# A minibinder for a Streptomyces DUF6303 family protein

The surface covered by this binder was mostly beta strands, flanked by loops. It offered exposed aromatic rings, charged side chains and small hydroxyl groups. The target was a DUF6303 family protein from Streptomyces, possibly a single domain of it.

Target sequence: MSVTIPPVLRAQMALRDNGAWWVYVCADEWPTHTFTRTGRVPTVTERAAALAALGFEPVPGAQWSWSEDAREYGDPSSPVVLITATTVRPLGGAA

Starting binder, 94 residues: SKLKKFKKYLSQEELEKFFHFAVKIKDEVYKNKKKGSSVVVIRIGKDELIIDLENFQKEPNFELLKKILKEILGSVDDKALDGMISFLSELIKN

A model of the two together, with the target as the first chain:
């Protein structure tokens, strides 16, 4: 019997220009989920639910890290764009 | 994986910014392919990246892409830049 270890993948969440948050998995198909509520940061529970709907789960012990980017590159007065990331794996190896 | 060609040269913050940039490009390319367009125009700050979906790898857009990536990420090893361009080229073609 051969056991294949599921790959560990990167997932991120960021704010779109229209003010809605979206979560995406950095994989070949780039599965994404856009949250309908604007303005409020999705909770860790809400992010996990979105990832599960995409077929993924955070790995045990994973935490979300935050970083900032600029909406207008090269403009020091640009609004800040917040990006957060975690590590995920495919759910349960379902076939 | 194409990701392995450059990820070791990038910090976690740099990877976050790069993938955010990549997914925005993929979203724009997908929308324009669905409309039947062979040319995609992406505005990035004051710059305008023009992507000919049939001839992207032959276009001089690579220098503009490198400029933009340096603006996003700051000082990045040239090997990482080449890998990121290769990754984006594949993303656009598919």
């Amino acid at each position: 019997m051969s056991v294949t270890i599921p790959p560990v993948l990167r997932a991120q969440m960021a704010l779109r220009d229209n003010g809605a948050w979206w979560v995406y998995v950095c994989a070949d198909e780039w599965p994404t989920h856009t949250f309908t509520r604007t303005g409020r940061v999705p909770t860790v529970t809400e992010r996990a639910a979105a990832l599960a709907a995409l077929g993924f789960e955070p790995v045990p012990g994973a935490q979300w890290s935050w970083s900032e980017d600029a909406r207008e590159y090269g403009d020091p007065s640009s609004p800040v764009v917040l990006i957060t990331a975690t590590t995920v794996r495919p759910l349960g190896g379902a076939a | 994986s194409k990701l392995k060609k450059f990820k070791k040269y990038l910090s976690q913050e740099e990877l976050e910014k790069f993938f955010h940039f990549a997914v925005k490009i993929k979203d724009e390319v997908y929308k324009n392919k669905k409309k039947g367009s062979s040319v995609v125009v992406i505005r990035i700050g004051k710059d305008e990246l023009i992507i000919d979906l049939e001839n992207f790898q032959k276009e001089p857009n690579f220098e503009l892409l490198k400029k933009i990536l340096k603006e996003i990420l700051g000082s990045v090893d040239d090997k990482a830049l080449d890998g990121m361009i290769s990754f984006l080229s594949e993303l656009i073609k598919n």

The binder laid its second helix across the target's strands, reaching R10, S65, S67, W22 and Y24, and met the loop residues W30 and Y73 as well. All structures here were modeled, so every effect on binding is a prediction, not a measurement. Each trial was built on and compared with the incumbent, the best design up to that point.

## 1. Position 52

The first substitution was D to F at position 52, in the binder's second strand, where the aspartate had no steady target contact. The predicted effect was negative. The variant could not be placed confidently, and the contacts did not explain why.

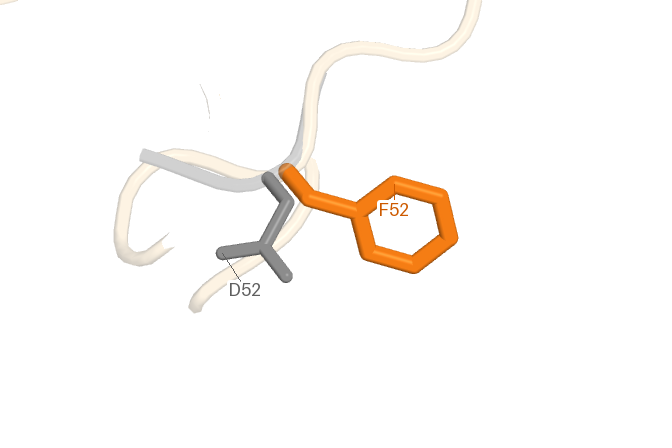
D to F at position 52, laid onto the earlier pose, with the old side chain gray, the new one orange and no target residue (otherwise blue) near enough to draw. Only one of the repeated predictions is pictured each time, with dashes for its possible hydrogen bonds; the text follows the consensus of the predictions, so the two can differ.

## 2. Position 87

Next came F to Y at position 87, in the fifth helix, where the ring rested against target W30. Predicted affinity held steady. Tyrosine kept that packing and added a hydrogen bond to W30, perhaps worth no more than the water contacts it replaced.

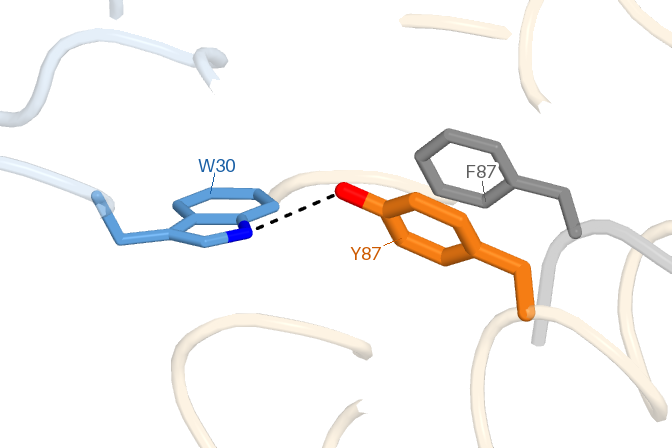
F to Y at position 87, with target W30.

## 3. Position 21

This trial tested F to Y at position 21, a second-helix residue that only grazed target Y73. Predicted affinity fell, and no reliable pose emerged. The added hydroxyl may have been unwelcome in a nonpolar setting.

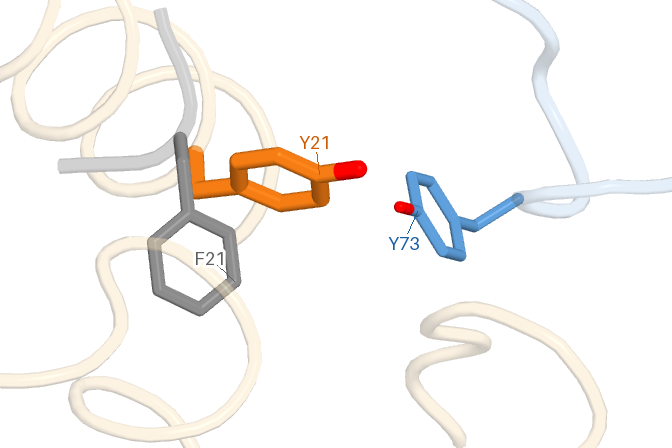
F to Y at position 21, with target Y73.

## 4. Position 12

Before the substitution Q to D at position 12, the binder's glutamine, early in the second helix, had ordinary and backbone hydrogen bonds to target R10. The predicted effect was neutral. Only the backbone bond remained, and no salt bridge formed, possibly because aspartate was too short.

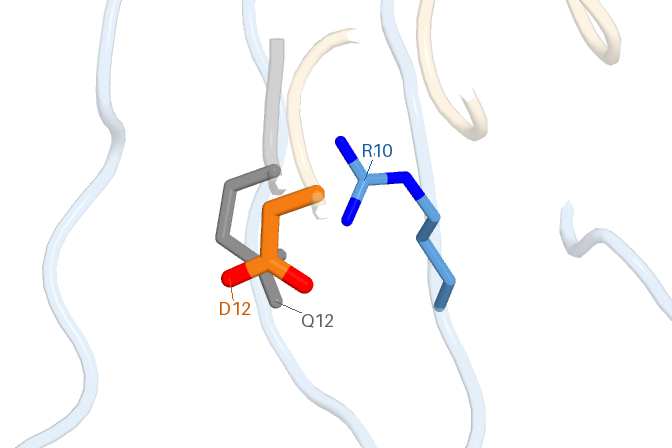
Q to D at position 12, with target R10.

## 5. Position 22

The substitution A to L at position 22 enlarged a second-helix residue lying against target W30. Little changed in predicted affinity. Leucine touched the same ring, and its extra bulk apparently added nothing useful.

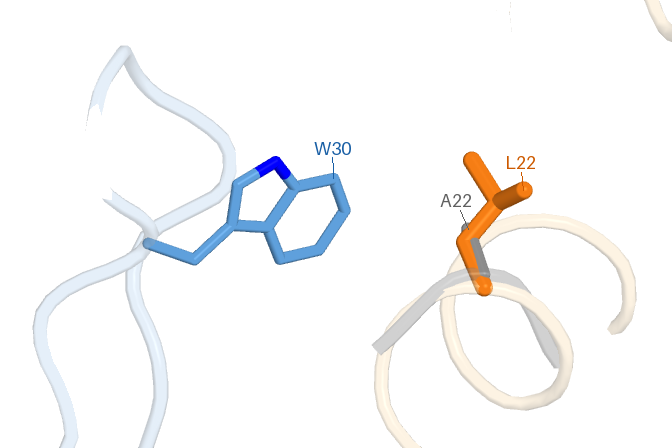
A to L at position 22, with target W30.

## 6. Position 19

Further back along that helix came F to W at position 19, where phenylalanine nestled against target R10, C26 and W30. Here the predicted effect was negative. The binding pose became uncertain, suggesting that the larger ring did not fit that space.

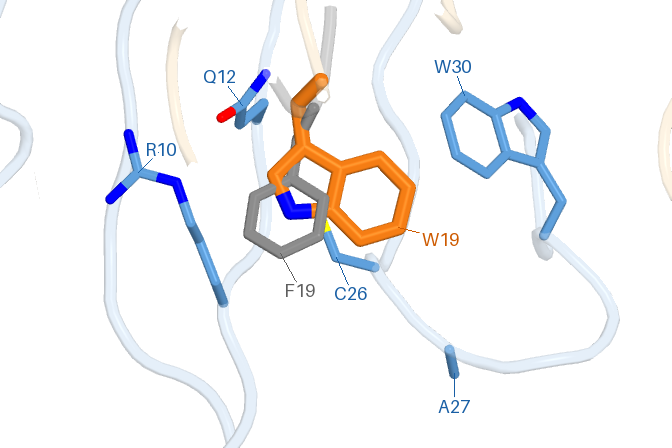
F to W at position 19, with target R10, Q12, C26, A27 and W30.

## 7. Position 71

In the fourth helix, E to N at position 71 replaced a glutamate that just brushed target Y73. Predicted affinity stayed about level. Asparagine leaned on Y73, but this peripheral contact seemed to count for little.

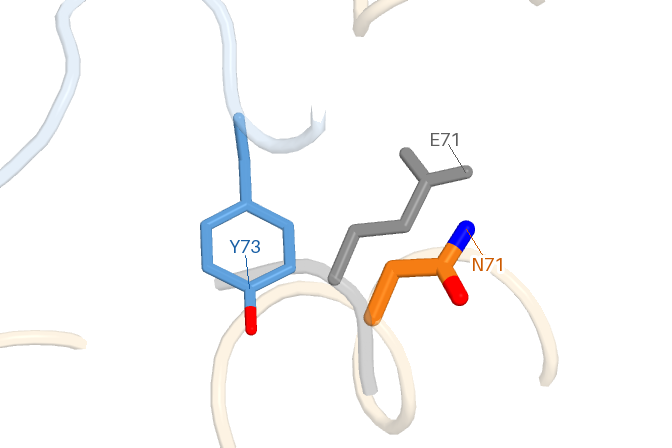
E to N at position 71, with target Y73.

## 8. Position 23

The next substitution, V to K at position 23, lay in the second helix, where valine touched target W22, Y24 and W30. Predicted affinity rose sharply, and the variant became the incumbent.

Lysine kept those aromatic contacts and reached target T32, packing against it and forming a hydrogen bond. Its hydrocarbon stem probably did valine's job while its tip found a polar partner. Elsewhere, binder E16 gained a hydrogen bond to the backbone of target S67 but stopped packing on target Q12, and binder D27 lost its salt bridge to target R16.

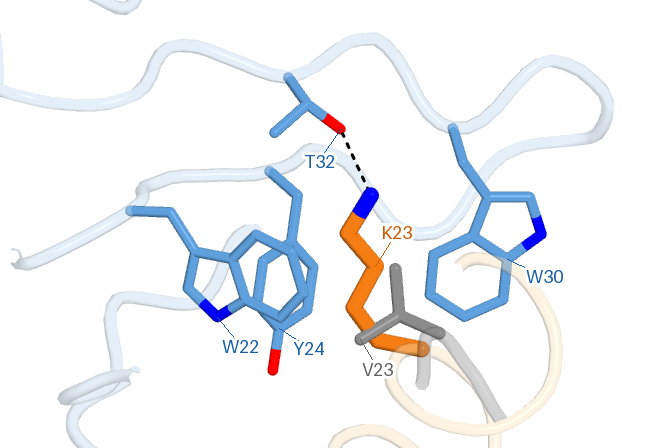
V to K at position 23, with target W22, Y24, W30 and T32.

## 9. Positions 23 and 91

This trial combined K to W at position 23 with L to N at position 91. The lysine had touched target W22, Y24, W30 and T32, while the fifth-helix leucine lay on W30. Together, their predicted effect was negative.

Tryptophan kept W22 and Y24 but traded W30 and T32 for target A14 and V81, while asparagine still touched W30. The pose shifted, bringing the binder's N-terminus to target A27 and D28 and breaking binder E16's hydrogen bonds to target S65 and S67. The bulky ring may have displaced the helix, but neither substitution was tested alone.

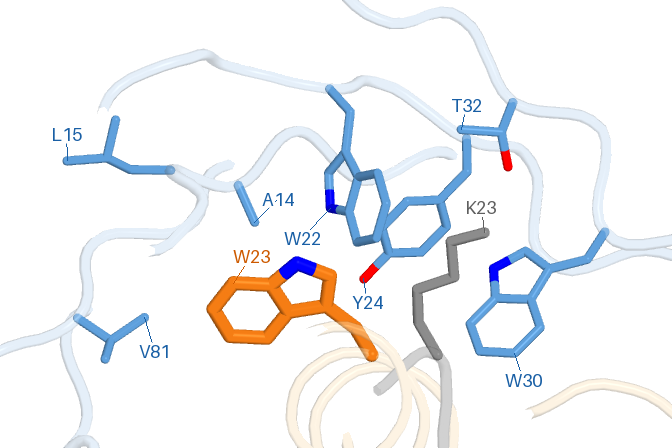
K to W at position 23, with target A14, L15, W22, Y24, W30, T32 and V81.

## 10. Positions 28 and 91

Another pair joined E to K at position 28 with L to I at position 91. The second-helix glutamate had no lasting target contact, and the leucine lay on target W30. Predicted affinity rose, and both substitutions entered the incumbent.

The new lysine also lacked a steady partner, and isoleucine stayed on W30. Binder K31 came close to target R16, a normally unfavorable pairing of like charges. The contacts did not explain the gain, and neither substitution could be credited alone.

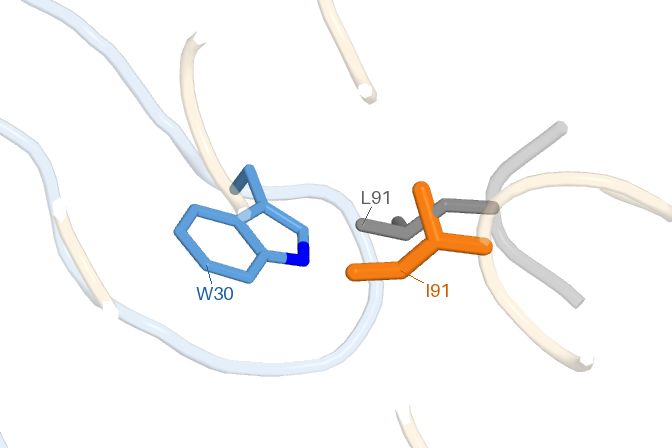
L to I at position 91, with target W30.

## 11. Positions 12 and 21

Here Q to N at position 12 accompanied F to I at position 21. In the incumbent, that glutamine hydrogen-bonded to target S65, and the phenylalanine packed against target Y73. The predicted effect was strongly negative. No dependable pose was found. A shorter reach at 12, the missing ring at 21, or both could have been responsible.

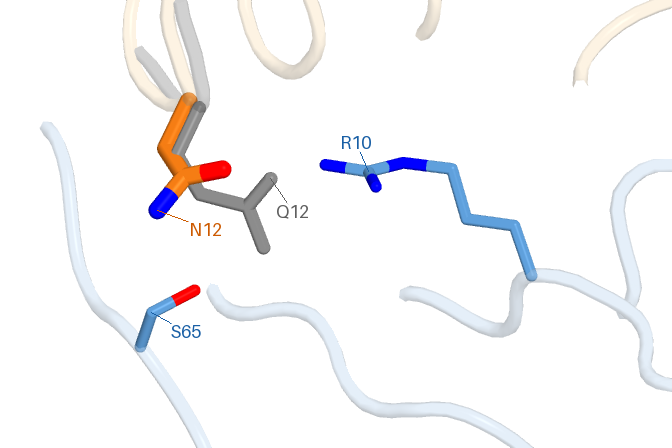
Q to N at position 12, laid onto the earlier pose, with target R10 and S65.

## 12. Position 12

The substitution Q to E at position 12 again replaced the glutamine bonded to target S65. The predicted effect was positive, making this variant the incumbent. Glutamate kept the hydrogen bond and added a salt bridge to target R10. It likely combined glutamine's reach with a complementary charge, whereas the shorter aspartate, tried on the starting design, had offered only the charge.

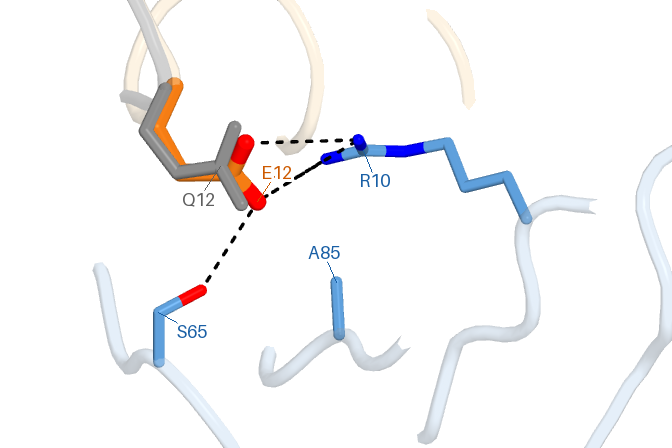
Q to E at position 12, with target R10, S65 and A85.

## 13. Position 91

Then came I to E at position 91, where isoleucine sat against target W30. Predicted affinity fell steeply, and the binder could no longer be positioned with confidence. A carboxylate was probably ill suited to a spot beside that ring and near the acidic target D28.

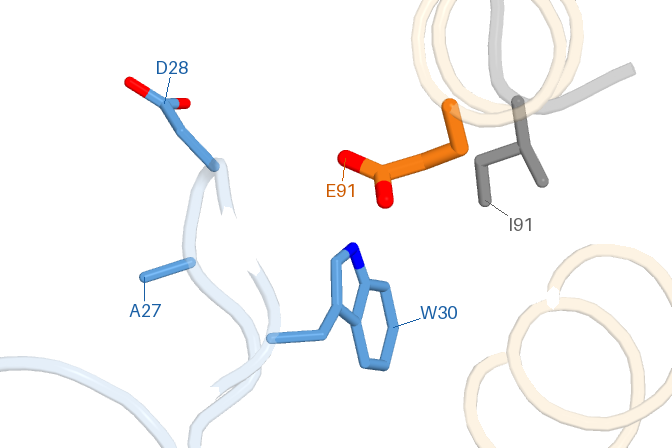
I to E at position 91, laid onto the earlier pose, with target A27, D28 and W30.

## 14. Position 42

In the first strand, I to M at position 42 changed a residue without consistent target contact. Predicted affinity was essentially unchanged. Methionine found no partner either, as might be expected of a conservative swap outside the interface.

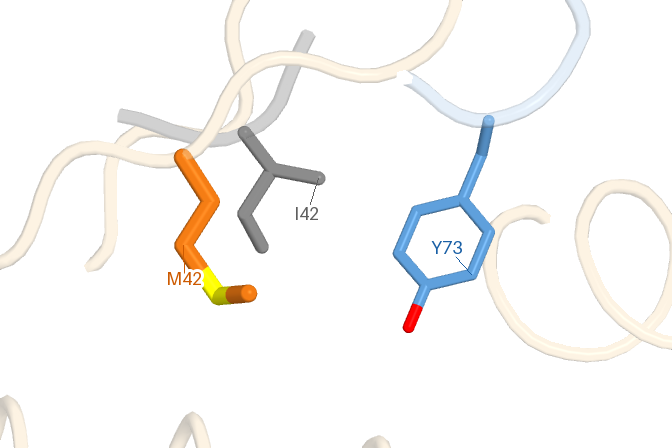
I to M at position 42, with target Y73.

## 15. Positions 21 and 91

This trial paired F to Y at position 21 with I to A at position 91, replacing residues that packed on target Y73 and W30, respectively. A large fall in predicted affinity followed.

Neither new residue held a steady contact, and the pose moved. Binder E12 lost its bond to target S65, while binder K24 and I44 lost touch with Y73. Tyrosine alone had been unfavorable in the starting design, and alanine was probably too small to reach W30, but their shares could not be separated.

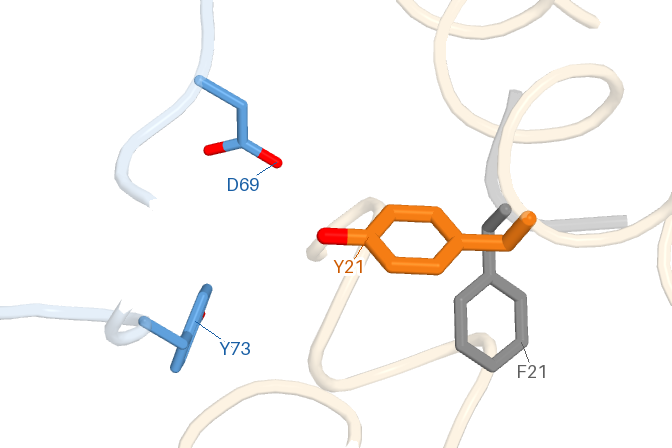
F to Y at position 21, with target D69 and Y73.

## 16. Position 21

The substitution F to E at position 21 removed the ring lying against target Y73. Its predicted effect was heavily negative. Glutamate made no stable target contact, and Y73 also lost its hydrogen bond with binder K24 and its packing with binder I72. The phenylalanine had probably helped organize the contacts around that loop.

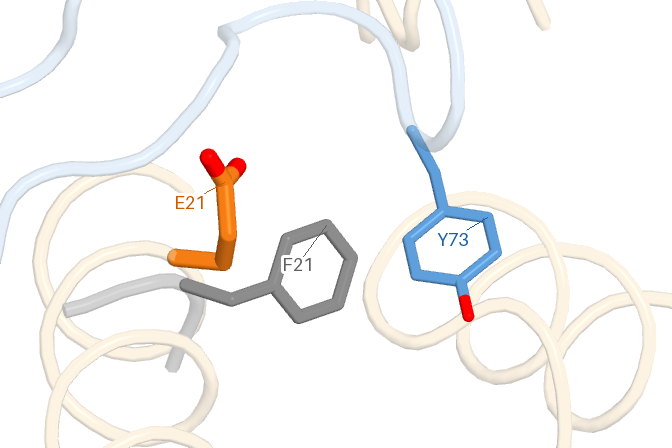
F to E at position 21, with target Y73.

## What the predictions favored

The best design came from trial 12 and carried Q to E at position 12, V to K at position 23, E to K at position 28 and L to I at position 91. Its modeled interface was confident, and its predicted affinity was far above the starting design's.

Final binder: SKLKKFKKYLSEEELEKFFHFAKKIKDKVYKNKKKGSSVVVIRIGKDELIIDLENFQKEPNFELLKKILKEILGSVDDKALDGMISFLSEIIKN

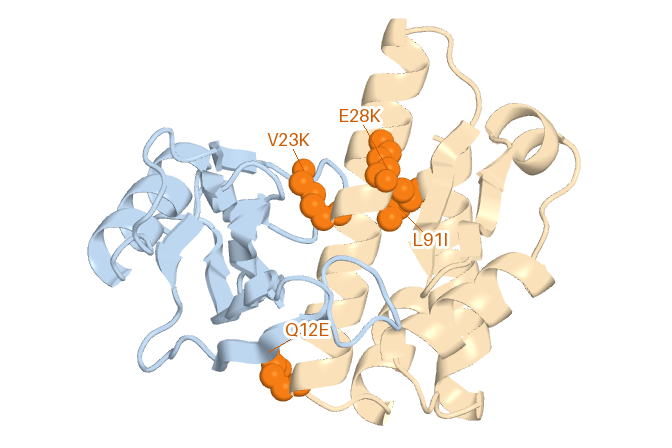
The final complex, with the target pale blue, the binder pale orange and the side chains that differ from the start as orange spheres.

The predictions favored a binder whose second helix carried most of the interface. Position 12 was best served by an acid long enough to reach target R10 and S65, alongside binder E16, never varied, which bonded to target S65 and S67. Position 23 favored lysine, able to lie across target W22, Y24 and W30 and bond to T32. Phenylalanine was preferred at 19, against target R10 and C26, and at 21, against target Y73. Around target W30, the models accepted alanine or leucine at 22, phenylalanine or tyrosine at 87, and a medium-sized hydrophobic residue at 91.

The predictions argued against a larger ring at 19, a hydroxyl or an acid at 21, an acid at 91 and phenylalanine at 52. Tryptophan at 23, asparagine at 12, isoleucine at 21, and asparagine or alanine at 91 were also suspect, although each was tested only in a pair.